Client: The target is an HTH luxR-type domain-containing protein: MLQHRNQLTSNAGFIYQPIGNLIDPGLTRREMEIMSYISFPDKIIAALLNISIRTVINHSVSIRRKTGCLSKGELIRYAANKQIIN

The starting nanobody is: EVQLQASGGGFVQPGGSLRLSCAASGATSSTYFMGWFRQAPGKEREFVSAISRSGSGKHYYADSVKGRFTISRDNSKNTVYLQMNSLRAEDTATYYCAWVVRRSSGSLYIYWGQGTQVTVSS

Consultant: Every structure and binding outcome we discuss is a computational prediction, with no measurement behind it.

Client: Numbering sequentially along each chain, would I110M in CDR3 strengthen the binder's grip?

Consultant: No, predicted binding stays roughly where it is. I110 rests against target Y37 and F40. Methionine is also hydrophobic, but this design has no reliable pose, so its contacts are unknown. The starting design remains the incumbent.

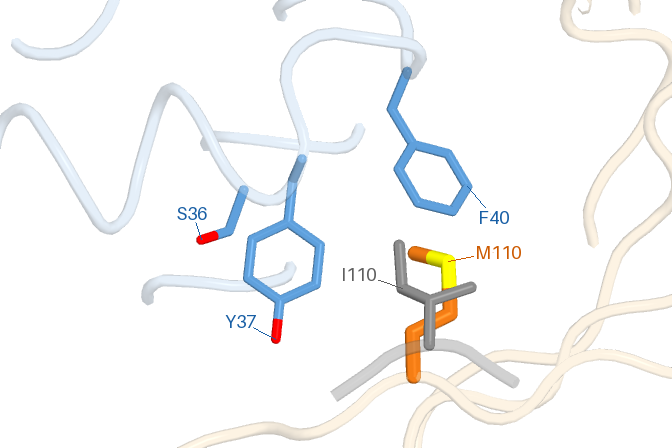
I110M beside target S36, Y37 and F40, with the old side chain gray, the new one orange and target residues blue. These views use one predicted model apiece and draw its polar contacts as dashes; the text follows the consensus of the predictions, so the two can differ.

Client: If the incumbent acquires V100T in CDR3, which way would binding move?

Consultant: Probably nowhere, so the incumbent stays. V100 lies against target F40, whereas the similarly sized, more polar threonine only grazes target L48. Binder F33 gains contact with target I44, without an apparent net benefit.

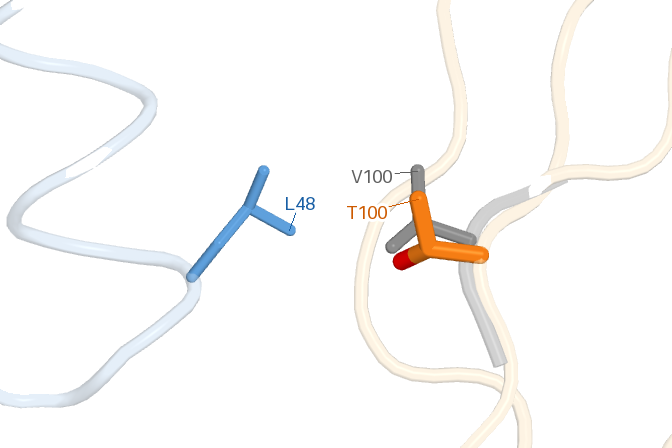
V100T near target L48, with the old binder laid onto the new pose.

Client: Would a V100I+S107N design lose grip?

Consultant: No, its predicted grip stays about the same. In the incumbent, V100 meets target F40, while S107, also in CDR3, has no lasting contact. The new design cannot be placed with confidence, and neither mutation is kept.

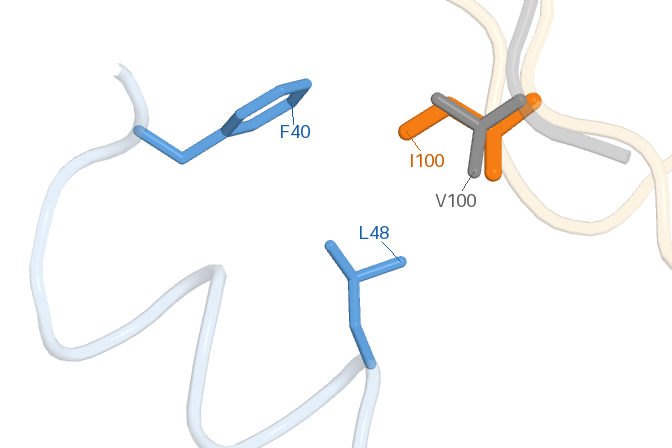
V100I near target F40 and L48.

Client: Would Y32V in CDR1 strengthen the grip?

Consultant: Yes, it strengthens predicted binding and becomes the incumbent. Y32 leans on target L48; valine only brushes it, and the pose shifts. Removing the bulky ring may let the binder settle better, though the reduced contact alone does not explain the gain.

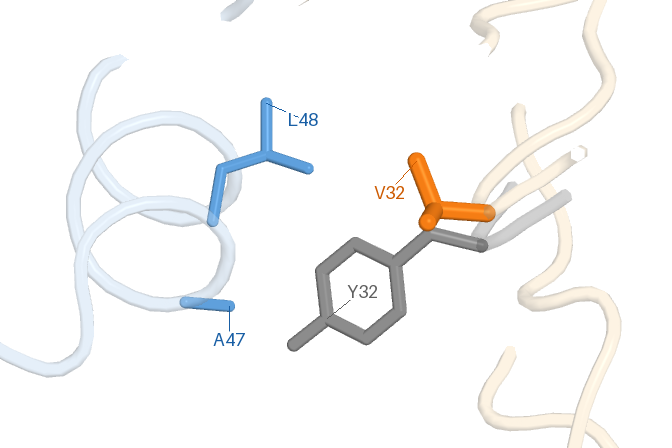
Y32V near target A47 and L48.

Client: Suppose the incumbent takes L108W in CDR3. Where does binding go?

Consultant: Sharply downward, most likely, so leucine stays. L108 sits against target Y37 and L48, and with tryptophan no dependable pose emerges. The large double ring may not fit that space.

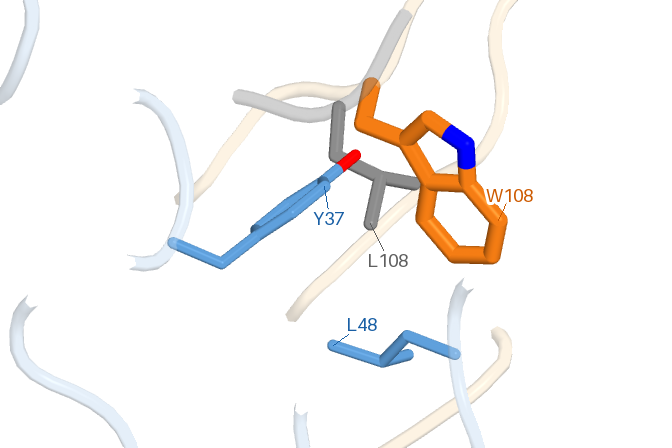
L108W near target Y37 and L48.

Client: If the F33D design were made, would it lose grip?

Consultant: No, its grip is predicted to tighten, and F33D is carried forward. In CDR1, F33 contacts target I44 and L48. In a shifted pose, aspartate touches target Y37 and L48 and hydrogen-bonds to Y37, whose hydroxyl is a natural partner for a carboxylate. Binder Y60, V100 and L108 gain contacts with target L48, Y37 and E33, respectively. Together these seem to outweigh a lost backbone hydrogen bond between binder I110 and target N86.

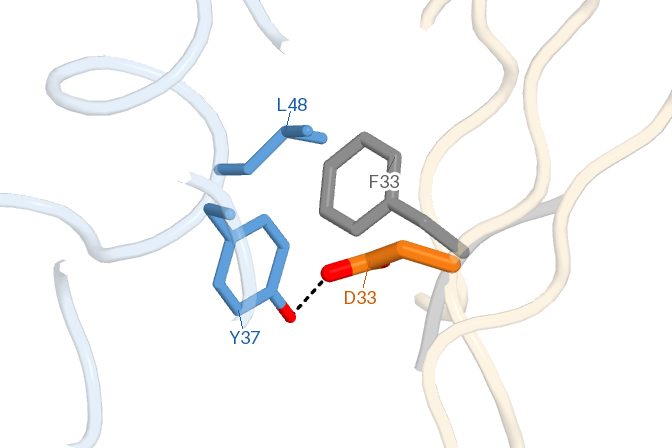
F33D near target Y37 and L48, with the old binder laid onto the new pose.

Client: Would G55S in CDR2 strengthen binding?

Consultant: No, predicted binding hardly moves, and the incumbent stays. Neither residue touches the target consistently, although binder I110 regains its backbone hydrogen bond to target N86.

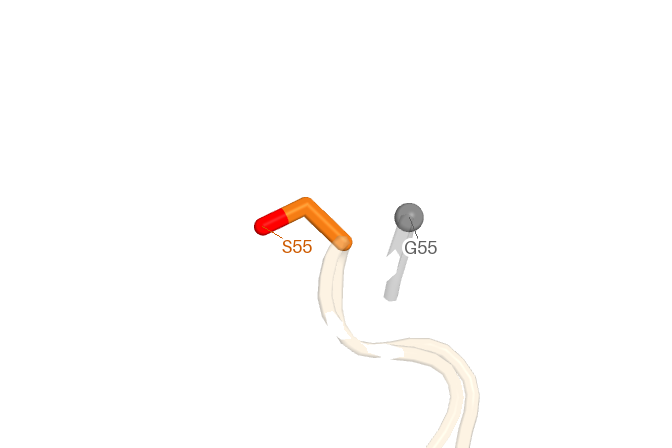
G55S, with the old binder laid onto the new pose and no target residue nearby.

Client: Which way would R103Y in CDR3 move binding?

Consultant: Probably neither way, so it is not kept. Neither side chain holds a steady contact. The pose shifts: binder R102 gains a salt bridge with target E33, while binder Y109 leaves target Q83, changes that may cancel.

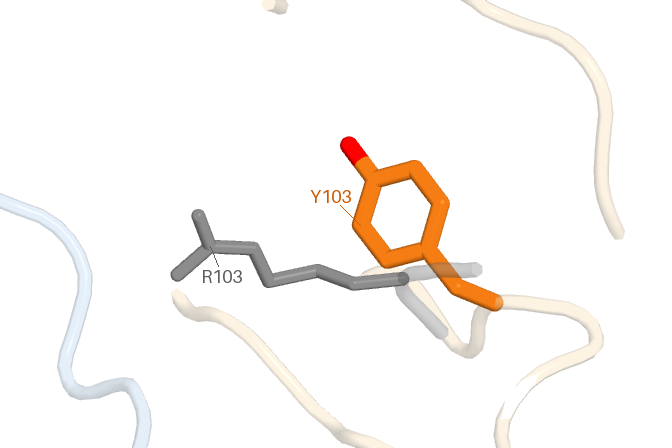
R103Y, with the old binder laid onto the new pose and no target residue nearby.

Client: Would G106Q in CDR3 loosen the grip?

Consultant: Yes, the modelled grip loosens, so glycine stays. G106 just skims target R29, and glutamine makes fuller contact with it. That does not explain the loss; perhaps the loop needs glycine's backbone freedom.

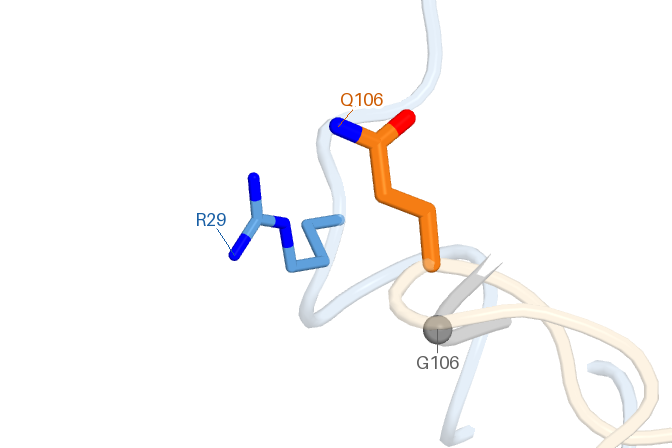
G106Q near target R29.

Client: Would S105D+Y109K in CDR3 strengthen the hold?

Consultant: Yes, predicted binding improves, and both join the incumbent. S105 has no steady contact, while aspartate lightly touches target R29. Y109 rests on target Q83, while lysine only grazes target S36 and Q83. Attraction between aspartate and arginine could help, but these contacts are faint, and neither mutation can be credited alone.

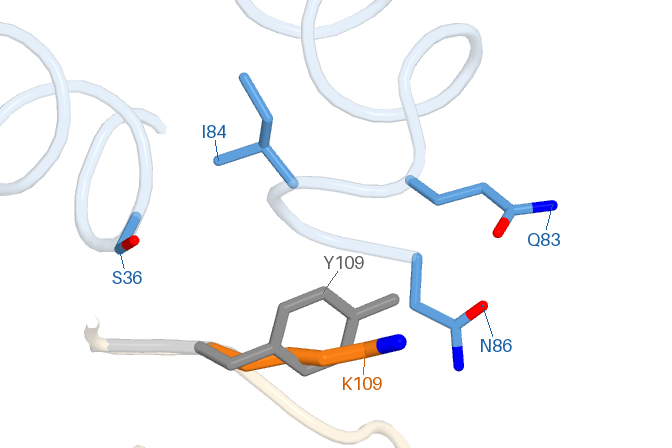
Y109K near target S36, Q83, I84 and N86.

Client: If the incumbent acquires D33P+G106Q, where would binding go?

Consultant: Far downward, most likely, and both are dropped. In the incumbent, D33 hydrogen-bonds to target Y37, and G106 has a backbone hydrogen bond with target R29. The new design has no trustworthy pose. Proline removes the carboxylate and constrains the backbone, but G106Q is already unfavorable alone, so the blame cannot be apportioned.

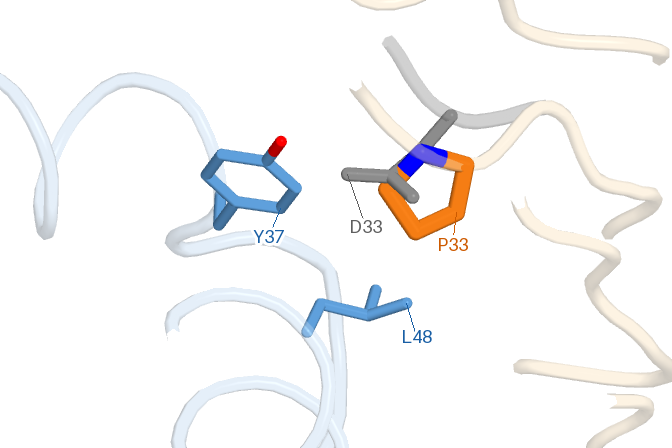
D33P near target Y37 and L48, with the variant laid onto the earlier design's pose.

Client: Would an L108F design lose grip?

Consultant: Yes, its grip is expected to loosen, so leucine stays. Both residues touch target E33 and make a backbone hydrogen bond with target S36. Phenylalanine also reaches target Y37, binder R53 hydrogen-bonds to that tyrosine, and binder V100 meets target F40. These additions do not explain the decline, but alongside L108W it suggests that aromatic bulk fits poorly here.

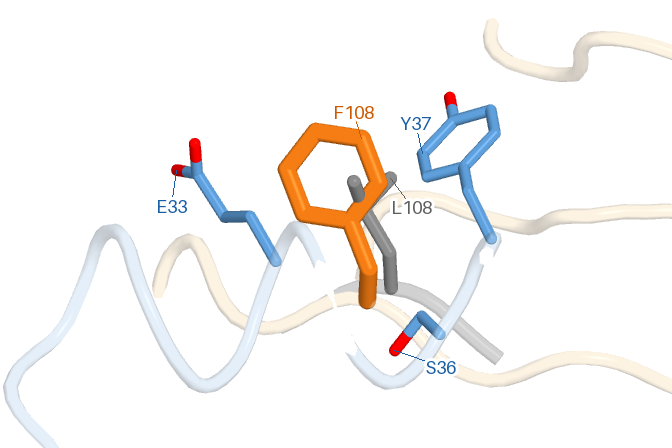
L108F near target E33, S36 and Y37.

Client: Would V100Y strengthen the grip?

Consultant: No, it greatly weakens predicted binding and is set aside. Tyrosine keeps valine's contact with target Y37, adds target F40 and hydrogen-bonds to the backbone of target S36. However, binder L108 loses its own bond to S36, and binder W112 trades contact with target S39 for a hydrogen bond to target N86. Since the smaller threonine and isoleucine are tolerated in earlier designs, the ring may be displacing its neighbors.

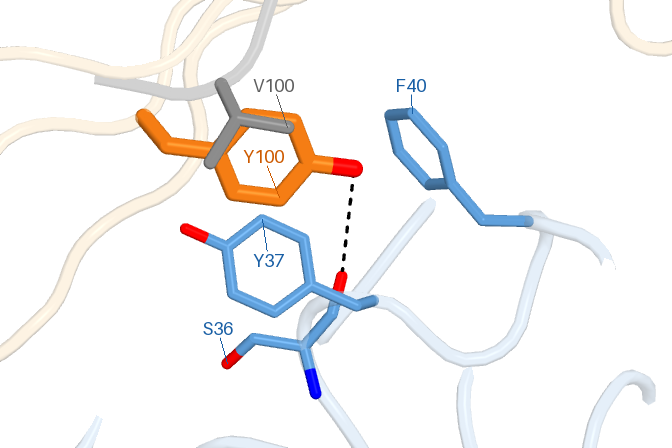
V100Y near target S36, Y37 and F40.

Client: With I110F, which direction would binding take?

Consultant: Upward, most likely, making this the incumbent. I110 by now only brushes target S36 and F40. Phenylalanine nestles against target S39, F40 and I85, and its backbone hydrogen-bonds to the backbones of target I84 and N86. Binder K109 also gains contact with N86. The ring plausibly fills a hydrophobic patch while aligning the two main chains.

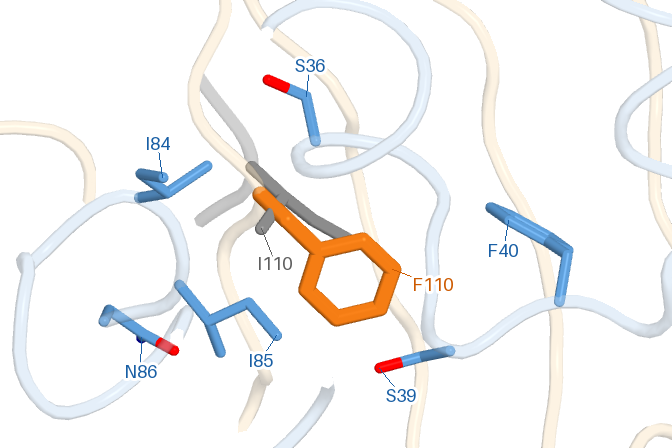
I110F near target S36, S39, F40, I84, I85 and N86.

Client: Would Y111Q in CDR3 cost any grip?

Consultant: Yes, the predicted grip loosens, so tyrosine stays. Both residues contact target N86, and binder W112 gains contact there too. The contacts offer no clear reason for the loss.

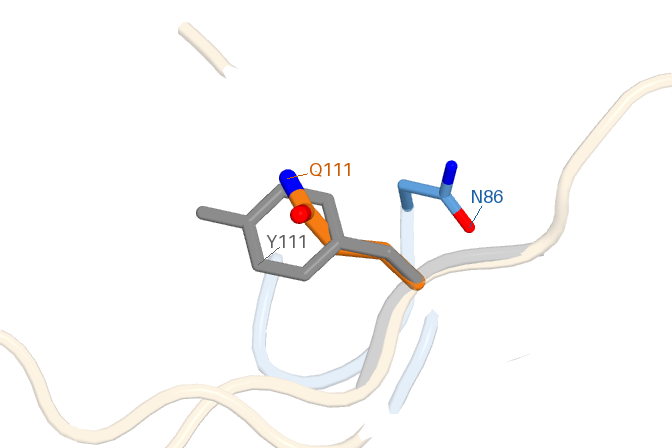
Y111Q near target N86.

Client: Would K109Y+F110M strengthen binding?

Consultant: No, computed binding is much weaker, and the incumbent stands. Binder position 109 moves from target N86 to Q83, I84 and I85. Methionine touches target Y37, F40 and I85 but lacks F110's backbone hydrogen bonds, and binder W112 replaces Y111 against target N86. Losing the backbone pairing may matter, though the two mutations' effects cannot be separated.

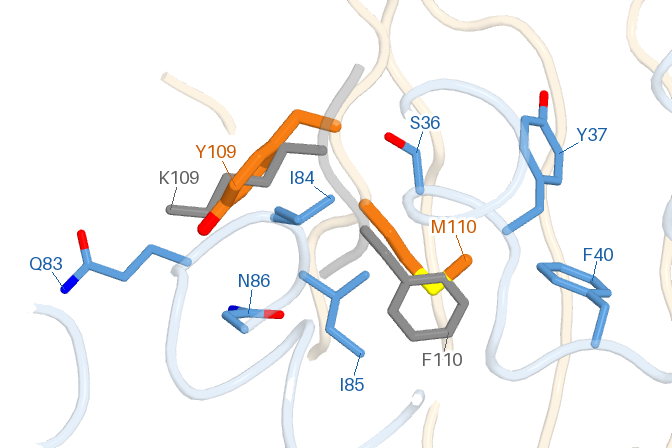
K109Y+F110M near target Y37, F40, Q83, I84, I85 and N86.

Client: Suppose the incumbent takes D33E. Which way does binding move?

Consultant: Steeply downward, most likely, so aspartate stays. Glutamate keeps the hydrogen bond to target Y37 and the contacts with target Y37 and L48, while binder L108 gains contact with Y37. Nothing there explains the drop. The extra methylene may make the same bond harder to form without strain.

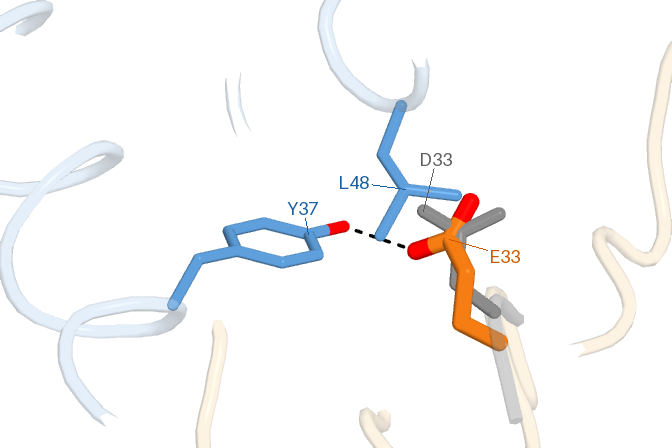
D33E near target Y37 and L48.

Client: If V100P were made, would the binder lose grip?

Consultant: Yes, its predicted grip loosens greatly, so valine stays. Proline gives up valine's contact with target Y37 and finds no steady replacement. Binder L108, K109 and F110 lose contacts with target E33, N86 and S39, respectively. Binder A50 and K109 newly touch target F40 and I85, and binder R103 hydrogen-bonds to the backbone of target Q83, apparently without compensating. Proline's rigid backbone may reshape CDR3.

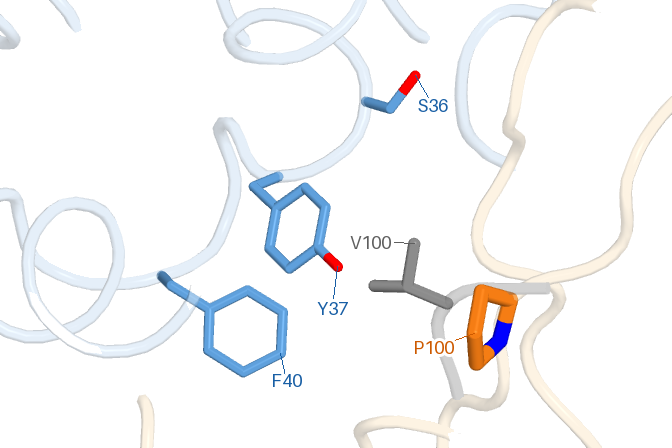
V100P near target S36, Y37 and F40.

Client: Which design comes out best overall?

Consultant: Y32V+F33D+S105D+Y109K+I110F, which has a confidently modelled interface and is predicted to bind far better than the start: EVQLQASGGGFVQPGGSLRLSCAASGATSSTVDMGWFRQAPGKEREFVSAISRSGSGKHYYADSVKGRFTISRDNSKNTVYLQMNSLRAEDTATYYCAWVVRRSDGSLKFYWGQGTQVTVSS

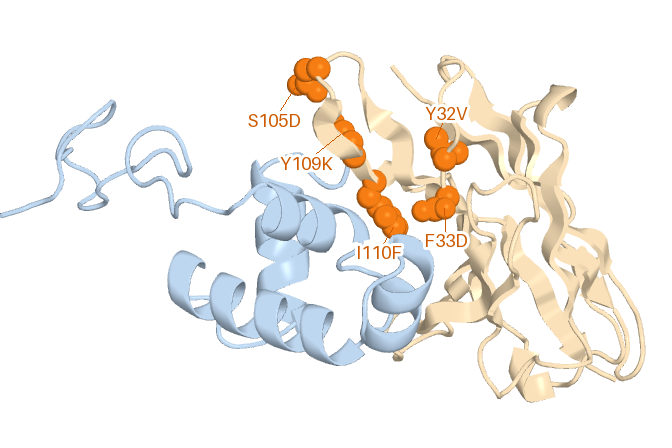
The final complex, with the target pale blue, the binder pale orange and side chains that differ from the start as orange spheres.

Client: What does this target want from a binder?

Consultant: The predictions favor aromatic cover for its hydrophobic surface, supported by well-placed hydrogen bonds. The binder's framework supplies F37 against target S39 and F40, F47 against target F40, P41 and I44, and Y60 against target I44, A47 and L48, though no mutation tests these.

In the binder's CDR1, they favor valine over tyrosine at 32 and a short carboxylate at 33 to bond with target Y37. In CDR3, they favor a compact side chain at 100, glycine at 106, leucine at 108, tyrosine at 111, and D105 with K109 as a pair. Binder position 110 suits phenylalanine, whose ring meets target F40 and I85 while its backbone pairs with the target's C-terminal end.

They argue against aromatic bulk at binder positions 100 and 108, proline at 100 and a longer acid at 33. Extra contacts alone are a poor guide, since several designs add them and still lose predicted grip.